Interviewer: How does a nanobody grip a site made mostly of loops, where small hydrophobic side chains lie among exposed backbone and scattered charges? The target is a blue (type 1) copper domain-containing protein from Chloroflexota.

Target: MLSGVPWLTGCGGAAEPIVEMGDGVQFDPLTLTVKVGATVTWQNTSTGMVHTATGDPAAVVDPANVRLPAGAAPWDSGPIRGGGSWSYRFDLPGEYRYCCVPHELAGMVATIVVEP

Starting nanobody: QVQLVESGGGSVQAGGSLRLSCAASGRTISTYAVAWFRQAPGKERENVAVINPSGSGTYYAESVKGRFTISRDNAKNTVYLQMNSLKPEDTAVYYCAAFELVERGGRLISTEVYWGQGTQVTVSS

Predicted structure:
């Protein structure tokens, strides 16, 4: 092991936490657990659909589809086109429910769990 | 399985109207969300409108707000897209998609998507 940074070297192959968004109009995985300070990357693997990763209750049709921990700022990727990606660093622990705005009513809703 | 068949497409001059239908068979889709998508040659597939199972919630792409209306008739197992004030840029193949939902964590989440074969809409200037 490397003293002081074993976890950084232990992630060498698997790398960053990734959520895929494809033609199935779902986030994969539906629940992703990370540690505080992690950067999560959303990848649009679809053949041309536009997706978003949106954690802003003001930006969605049903505000109950978005839930942020107390004190967390809202976030919104905006349009992520097919083949594109977007990343966000989670600095506040808690449970983040979020959705894809164009596909919210089709049930494209997911969760990031940020552990301390 | 669910089969979806779109109808109502065709050619129309700019400023005209068309009403698309998405008729489902095999299963009732009354508990499904339904969306209309469109794709023009060389363009990305675009979500046009979505309606939740009850019909109480709708979403529209900015490019069609105020011109298109999505609605559903669950007794007929059919979803509609009323397209008014059509523009040449609305020219595309239009697809409906039905999303099977399950309840998880107090919210409805999609587990399966069924696609129609598409219907052509052509708007000439």
């Amino acid at each position: 092991m490397l003293s002081g940074v074993p976890w950084l070297t232990g992630c060498g192959g698997a790398a960053e936490p990734i959520v895929e968004m494809g033609d199935g109009v779902q986030f994969d995985p539906l629940t992703l657990t990370v540690k505080v300070g992690a950067t999560v990357t959303w990848q649009n693997t679809s053949t041309g659909m536009v997706h978003t990763a949106t954690g802003d209750p003001a930006a969605v049709v049903d505000p109950a589809n978005v839930r942020l921990p107390a004190g967390a700022a809202p976030w919104d990727s905006g349009p992520i086109r097919g083949g594109g990606s977007w990343s966000y660093r989670f600095d506040l622990p808690g449970e983040y429910r979020y959705c894809c705005v164009p596909h919210e009513l089709a049930g494209m809703v997911a969760t990031i769990v940020v552990e301390p | 399985q669910v089969q979806l068949v779109e109808s109502g497409g065709g050619s129309v001059q700019a400023g005209g109207s068309l009403r698309l239908s998405c008729a489902a068979s095999g299963r009732t889709i009354s508990t499904y969300a339904v969306a209309w998508f469109r794709q023009a040659p060389g363009k990305e597939r675009e979500n046009v409108a979505v309606i939740n199972p009850s019909g109480s919630g709708t979403y529209y792409a900015e490019s069609v707000k105020g011109r298109f209306t999505i609605s559903r008739d669950n007794a007929k197992n059919t979803v509609y897209l009323q397209m008014n004030s059509l523009k040449p840029e609305d020219t595309a193949v239009y697809y409906c998609a039905a999303f099977e939902l399950v309840e998880r964590g107090g919210r409805l989440i999609s587990t399966e998507v069924y696609w129609g074969q598409g219907t052509q809409v052509t708007v000439s200037s």

Designer: Every structure and binding effect here is computed, not observed. Numbering runs sequentially along each chain, not by an antibody scheme, and substitutions are always in the binder.

Interviewer: The starting design is our incumbent. What about p.Ala33Ile, in CDR1?

Designer: Ala33 rests on target Ala106. The mutant ranks worse, with no reliable binding mode. A branched side chain may not fit there.

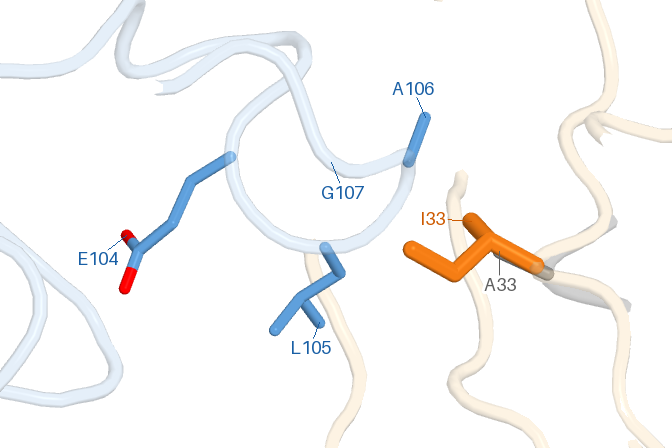
p.Ala33Ile laid onto the earlier pose near target Leu105 and Ala106, with the old side chain gray, the new orange and the target blue. In every panel, a dashed line is a polar contact in that particular model; the text goes by what most predictions agree on, which may be fewer bonds.

Interviewer: And p.Phe99Tyr + p.Ile109Trp + p.Ser110Ala, in CDR3?

Designer: Phe99 touches target Val25 and Ala106, Ile109 touches target Leu30, and Ser110 hydrogen-bonds through its backbone to target Gln26 and Gly107. Computed binding goes down sharply, and no convincing pose emerges. Added bulk could be responsible, but no substitution is isolated.

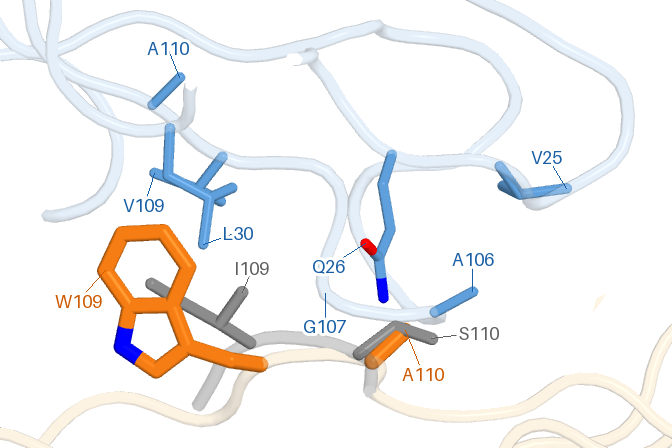
p.Ile109Trp and p.Ser110Ala near target Gln26, Leu30 and Gly107.

Interviewer: What does p.Gly57Leu + p.Ser110Pro + p.Val113Ile do?

Designer: Gly57 in CDR2 grazes target Leu105, Ser110 has those backbone bonds, and Val113 in CDR3 meets target Gly24. This ranks far better and becomes the incumbent.

Leu57 covers target Val61 and Leu105, binder Tyr59 also reaches Val61, and Ile113 extends to target Val25. Pro110 keeps the bond to Gln26 but not to Gly107. Broader hydrophobic burial plausibly outweighs the losses, which include binder Arg107's salt bridge to target Asp62, though the three substitutions share the credit.

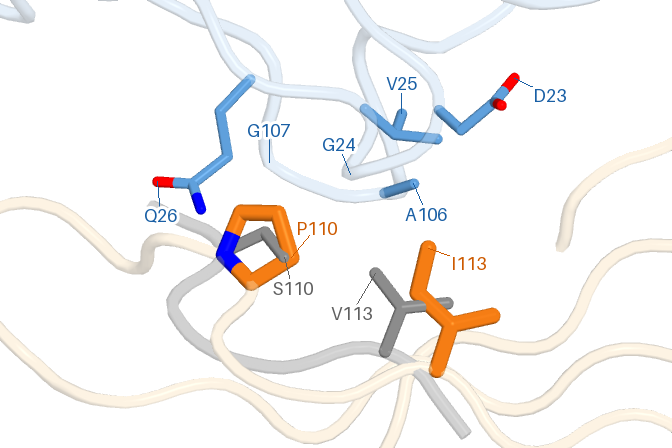
p.Ser110Pro and p.Val113Ile beside target Gly24, Val25, Gln26 and Gly107.

Interviewer: How about p.Thr28Ser?

Designer: Thr28, in CDR1, has no lasting hold on the target. The ranking hardly moves, so the incumbent stays. Serine makes no steady contact either.

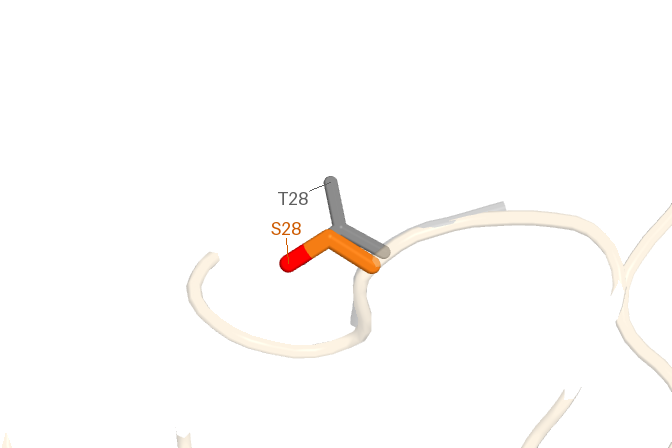
p.Thr28Ser, with no target residue close enough to draw.

Interviewer: And p.Tyr32Phe + p.Ser54Thr + p.Ile113Pro?

Designer: Of these, only Ile113 engages the target, at Gly24 and Val25. The combination is expected to hurt. Pro113 merely brushes Gly24, while the other two remain out of contact, so lost packing is the likeliest cause.

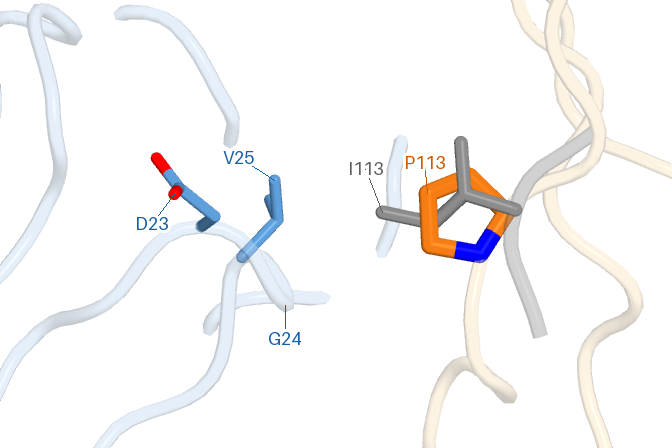
p.Ile113Pro beside target Gly24 and Val25.

Interviewer: What happens in CDR2 with p.Val50Thr + p.Leu57Ser + p.Tyr59Arg?

Designer: Together the original residues cover target Val61, Val101, Pro102 and Leu105. Computed binding drops steeply. Thr50 still meets Leu105, Ser57 loses Val61, and Arg59 leaves Pro102 while bonding to Val101's backbone. Polar groups probably make a poor cover for this greasy patch.

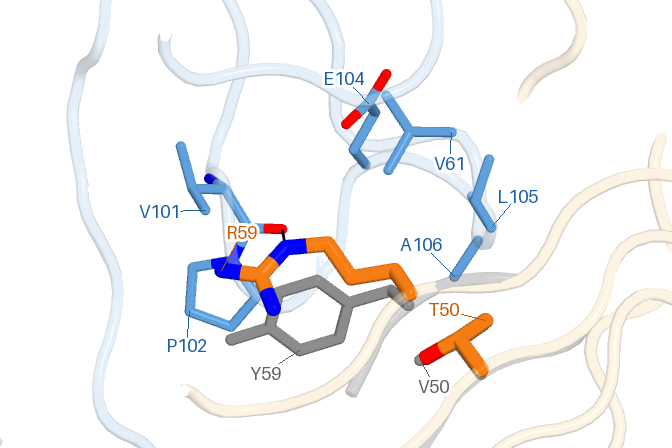
p.Val50Thr and p.Tyr59Arg near target Val61, Val101, Pro102 and Leu105.

Interviewer: Consider p.Leu101Asn + p.Leu108Met + p.Pro110Val, in CDR3.

Designer: The leucines skim target Ala106 and Gly107 respectively, and Pro110 lies against target Gln26 and Gly107. The mutant ranks about level and is not kept. Asn101 bonds to Ala106's backbone, Met108 stays marginal, and Val110 retains the Gln26 bond without the packing. Gains and losses may cancel.

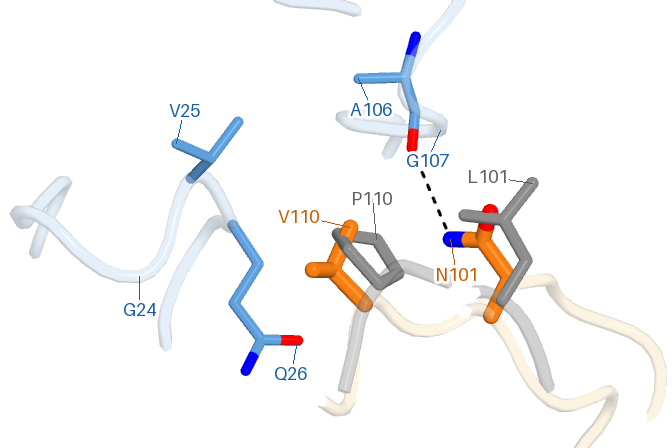
p.Leu101Asn and p.Pro110Val near target Gln26, Ala106 and Gly107.

Interviewer: What of p.Leu57Pro + p.Phe99Ala + p.Arg107Lys?

Designer: Leu57 and Phe99 sit on their hydrophobic patches, while Arg107 in CDR3 touches target Val109, near the likewise positive target Arg97. The mutant ranks far worse and yields no dependable pose. Stripping packing from two patches could explain that.

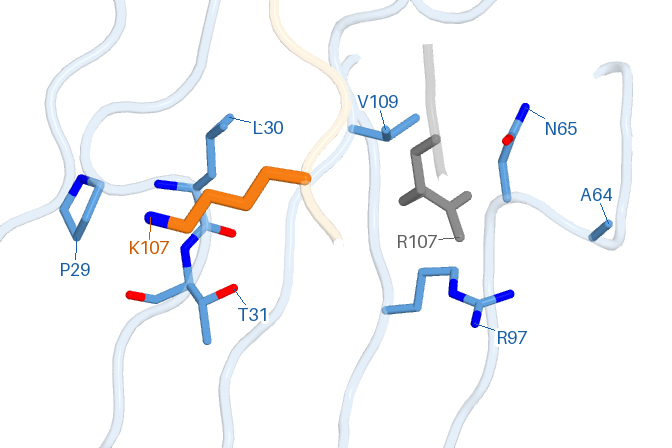
p.Arg107Lys laid onto the earlier pose near target Arg97 and Val109.

Interviewer: And p.Arg107Lys alone?

Designer: From that same arginine contact, computed binding is essentially unchanged, and the incumbent stands. Lys107 touches target Val109 and Ala110 and bonds to target Thr111, while binder Tyr59 loses target Val61. This points to positions 57 and 99 for the previous loss.

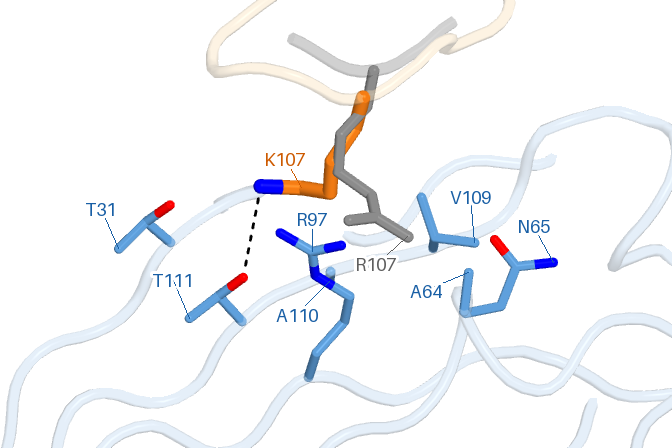
p.Arg107Lys beside target Val109, Ala110 and Thr111.

Interviewer: What about p.Phe99Met?

Designer: Phe99 spans target Val25 and Ala106. Replacing it is expected to hurt badly. Methionine keeps Ala106 but loses Val25, suggesting that hydrophobicity alone is insufficient and the ring's broad, rigid shape matters.

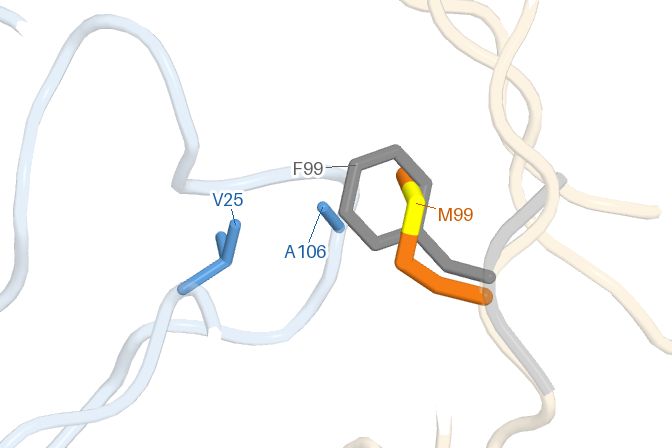
p.Phe99Met beside target Val25 and Ala106.

Interviewer: How does p.Val50Thr + p.Leu101Ile + p.Pro110Asn fare?

Designer: Val50 contacts target Leu105, Leu101 grazes target Ala106, and Pro110 sits at target Gln26 and Gly107. It ranks far worse, and the nanobody docks differently. Thr50 leaves Leu105, Ile101 meets target Pro102, and Asn110 bonds to target Ala59, Val101 and Glu104. Those bonds apparently cannot replace the original fit.

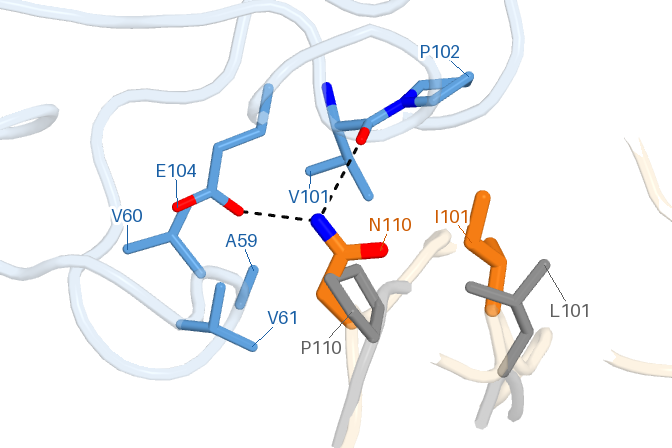
p.Leu101Ile and p.Pro110Asn, with the old binder laid onto the new pose, near target Ala59, Val101, Pro102 and Glu104.

Interviewer: And p.Thr58Lys + p.Tyr59Leu + p.Ile113Trp?

Designer: Thr58 skims target Val61 and Leu105, Tyr59 covers target Val61, Val101 and Pro102, and Ile113 meets target Gly24 and Val25. Computed binding goes far down, leaving no trustworthy pose. Losing the ring at 59 or crowding 113 could each contribute.

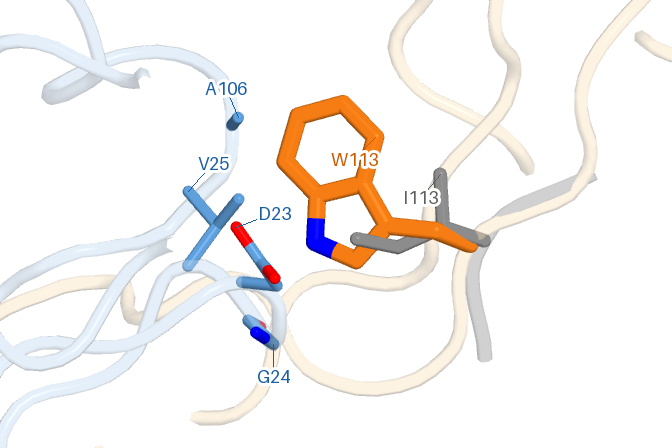
p.Ile113Trp laid onto the earlier pose near target Gly24 and Val25.

Interviewer: What does p.Val102Thr do?

Designer: Val102, in CDR3, makes no persistent target contact. The mutant ranks better and takes over as incumbent. Threonine makes none either, so the contacts do not explain the gain.

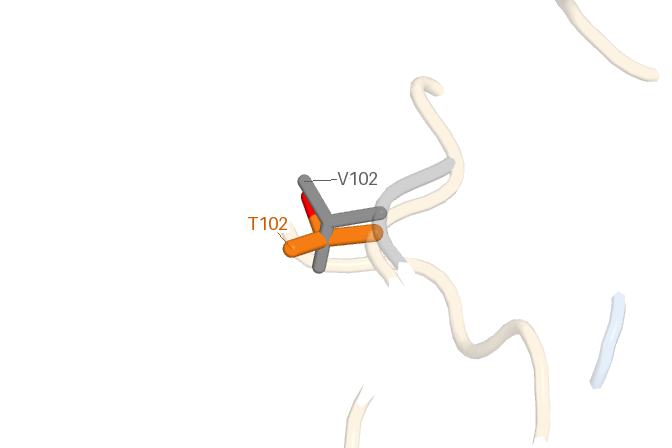
p.Val102Thr, with no target residue within drawing range.

Interviewer: What about p.Tyr32Phe + p.Gly106Arg + p.Ile109Arg?

Designer: Only Ile109 has a steady partner, target Leu30. Computed binding goes up, making this the incumbent. Phe32 and Arg109 have no stable contacts, but Arg106 bonds to target Asn65 and lies on target Val109, despite nearby target Arg97.

Binder Arg107 now bonds to the backbone of target Gly24 and Val25, while Pro110 loses its packing on target Gln26 and Gly107. The new polar anchors may account for the gain.

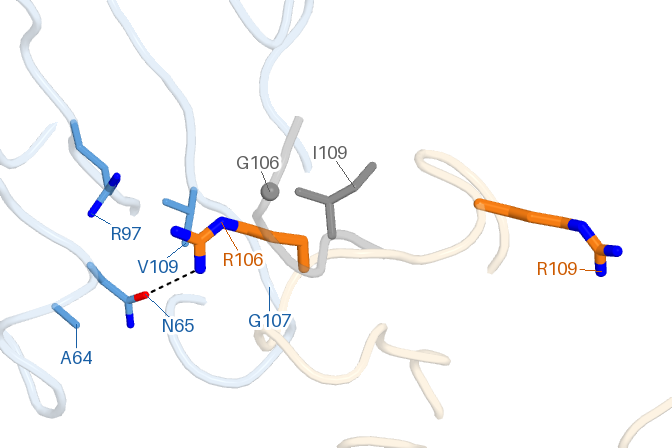
p.Gly106Arg and p.Ile109Arg, with the old binder laid onto the new pose, near target Asn65, Arg97 and Val109.

Interviewer: And p.Ala33Asp + p.Leu57Arg + p.Gly105Tyr?

Designer: Ala33 and Gly105 lightly touch the target's Leu105–Gly107 stretch, and Leu57 covers target Val61 and Leu105. The mutant ranks far worse, in a different pose. Asp33 grazes target Met49, Arg57 moves to target Thr47, and Tyr105 finds no partner. Charges probably suit the original hydrophobic surface poorly.

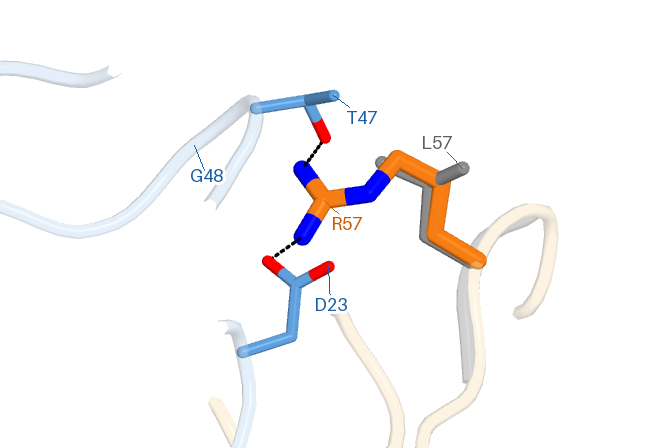
p.Leu57Arg, with the old binder laid onto the new pose, near target Thr47 and Gly48.

Interviewer: How about p.Thr58Tyr + p.Tyr59Trp + p.Arg106Gln?

Designer: Thr58 borders the patch that Tyr59 covers, and Arg106 holds target Asn65 and Val109. These are expected to hurt. Tyr58 and Trp59 keep their predecessors' partners, but Gln106 disengages, and binder Phe37 and Asn47 lose their packing on target His103. The missing arginine is a plausible cause.

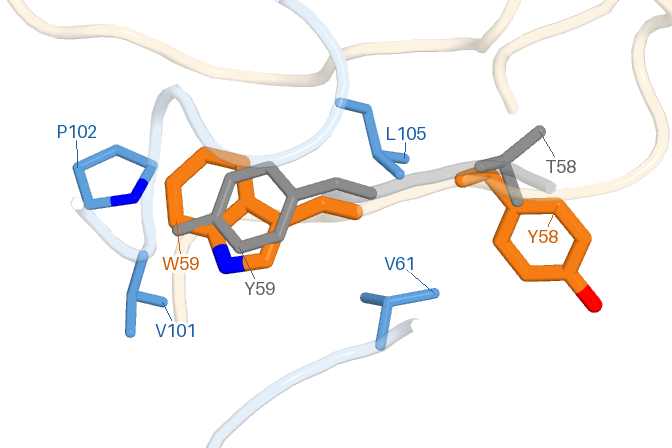
p.Thr58Tyr and p.Tyr59Trp beside target Val61, Val101, Pro102 and Leu105.

Interviewer: And p.Arg106Ser alone?

Designer: It removes the same contacts with target Asn65 and Val109, and it ranks worse. Ser106 holds nothing, and binder Arg107 shifts to Asn65, abandoning the target's Gly24 and Val25 backbone. Arg106 seems both to make its own contacts and to free its neighbour.

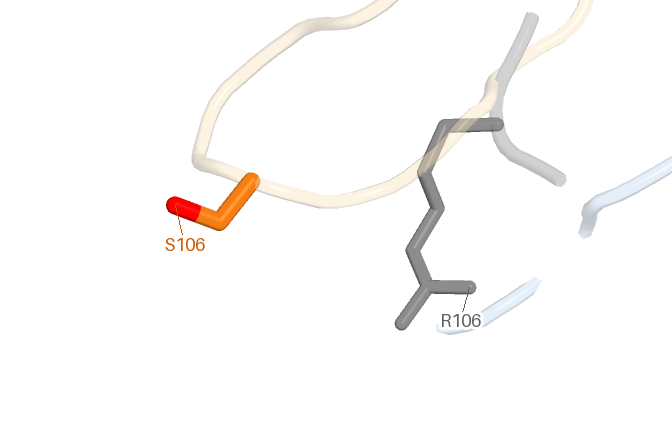
p.Arg106Ser, with the old binder laid onto the new pose and no target residue near enough to draw.

Interviewer: Which design is best overall?

Designer: The one carrying p.Tyr32Phe + p.Gly57Leu + p.Val102Thr + p.Gly106Arg + p.Ile109Arg + p.Ser110Pro + p.Val113Ile. It ranks far better than the start, with a confidently predicted interface.

Its sequence: QVQLVESGGGSVQAGGSLRLSCAASGRTISTFAVAWFRQAPGKERENVAVINPSGSLTYYAESVKGRFTISRDNAKNTVYLQMNSLKPEDTAVYYCAAFELTERGRRLRPTEIYWGQGTQVTVSS

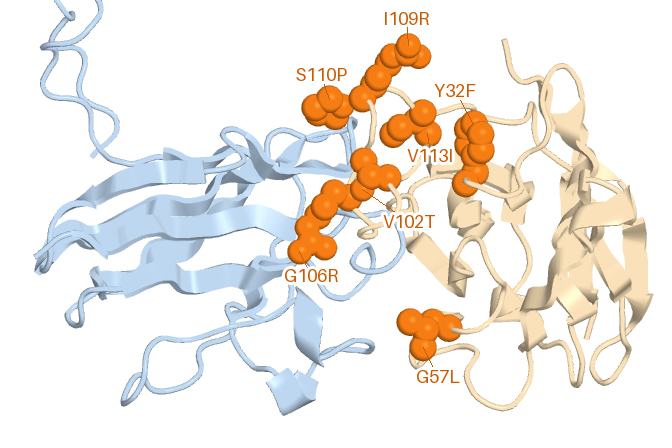
The whole final complex, with the target pale blue, the binder pale orange and the changed side chains as orange spheres.

Interviewer: So what does this target want from a binder?

Designer: The predictions favor hydrophobic cover on two patches. Binder Val50, Leu57 and an aromatic ring at 59 cover target Val61, Val101, Pro102 and Leu105. Binder Phe99 and Ile113 cover target Gly24, Val25 and Ala106, with the clearest evidence for Phe99.

They also favor arginine at 106, reaching target Asn65 while binder Arg107 bonds to target backbone, and threonine at 102, for unexplained reasons. Binder Pro110 ends up against target Leu30.

The framework contributes too, though no mutant tests it: binder Phe37 and Asn47 meet target His103, Trp115 meets target Met49, and Glu44 forms a salt bridge with target Arg81.

The predictions disfavor bulk at 33, losing the ring at 99 and shortening 106. Less certainly, since these come in combinations, they disfavor polar residues at 50, 57 and 59, and proline or tryptophan at 113.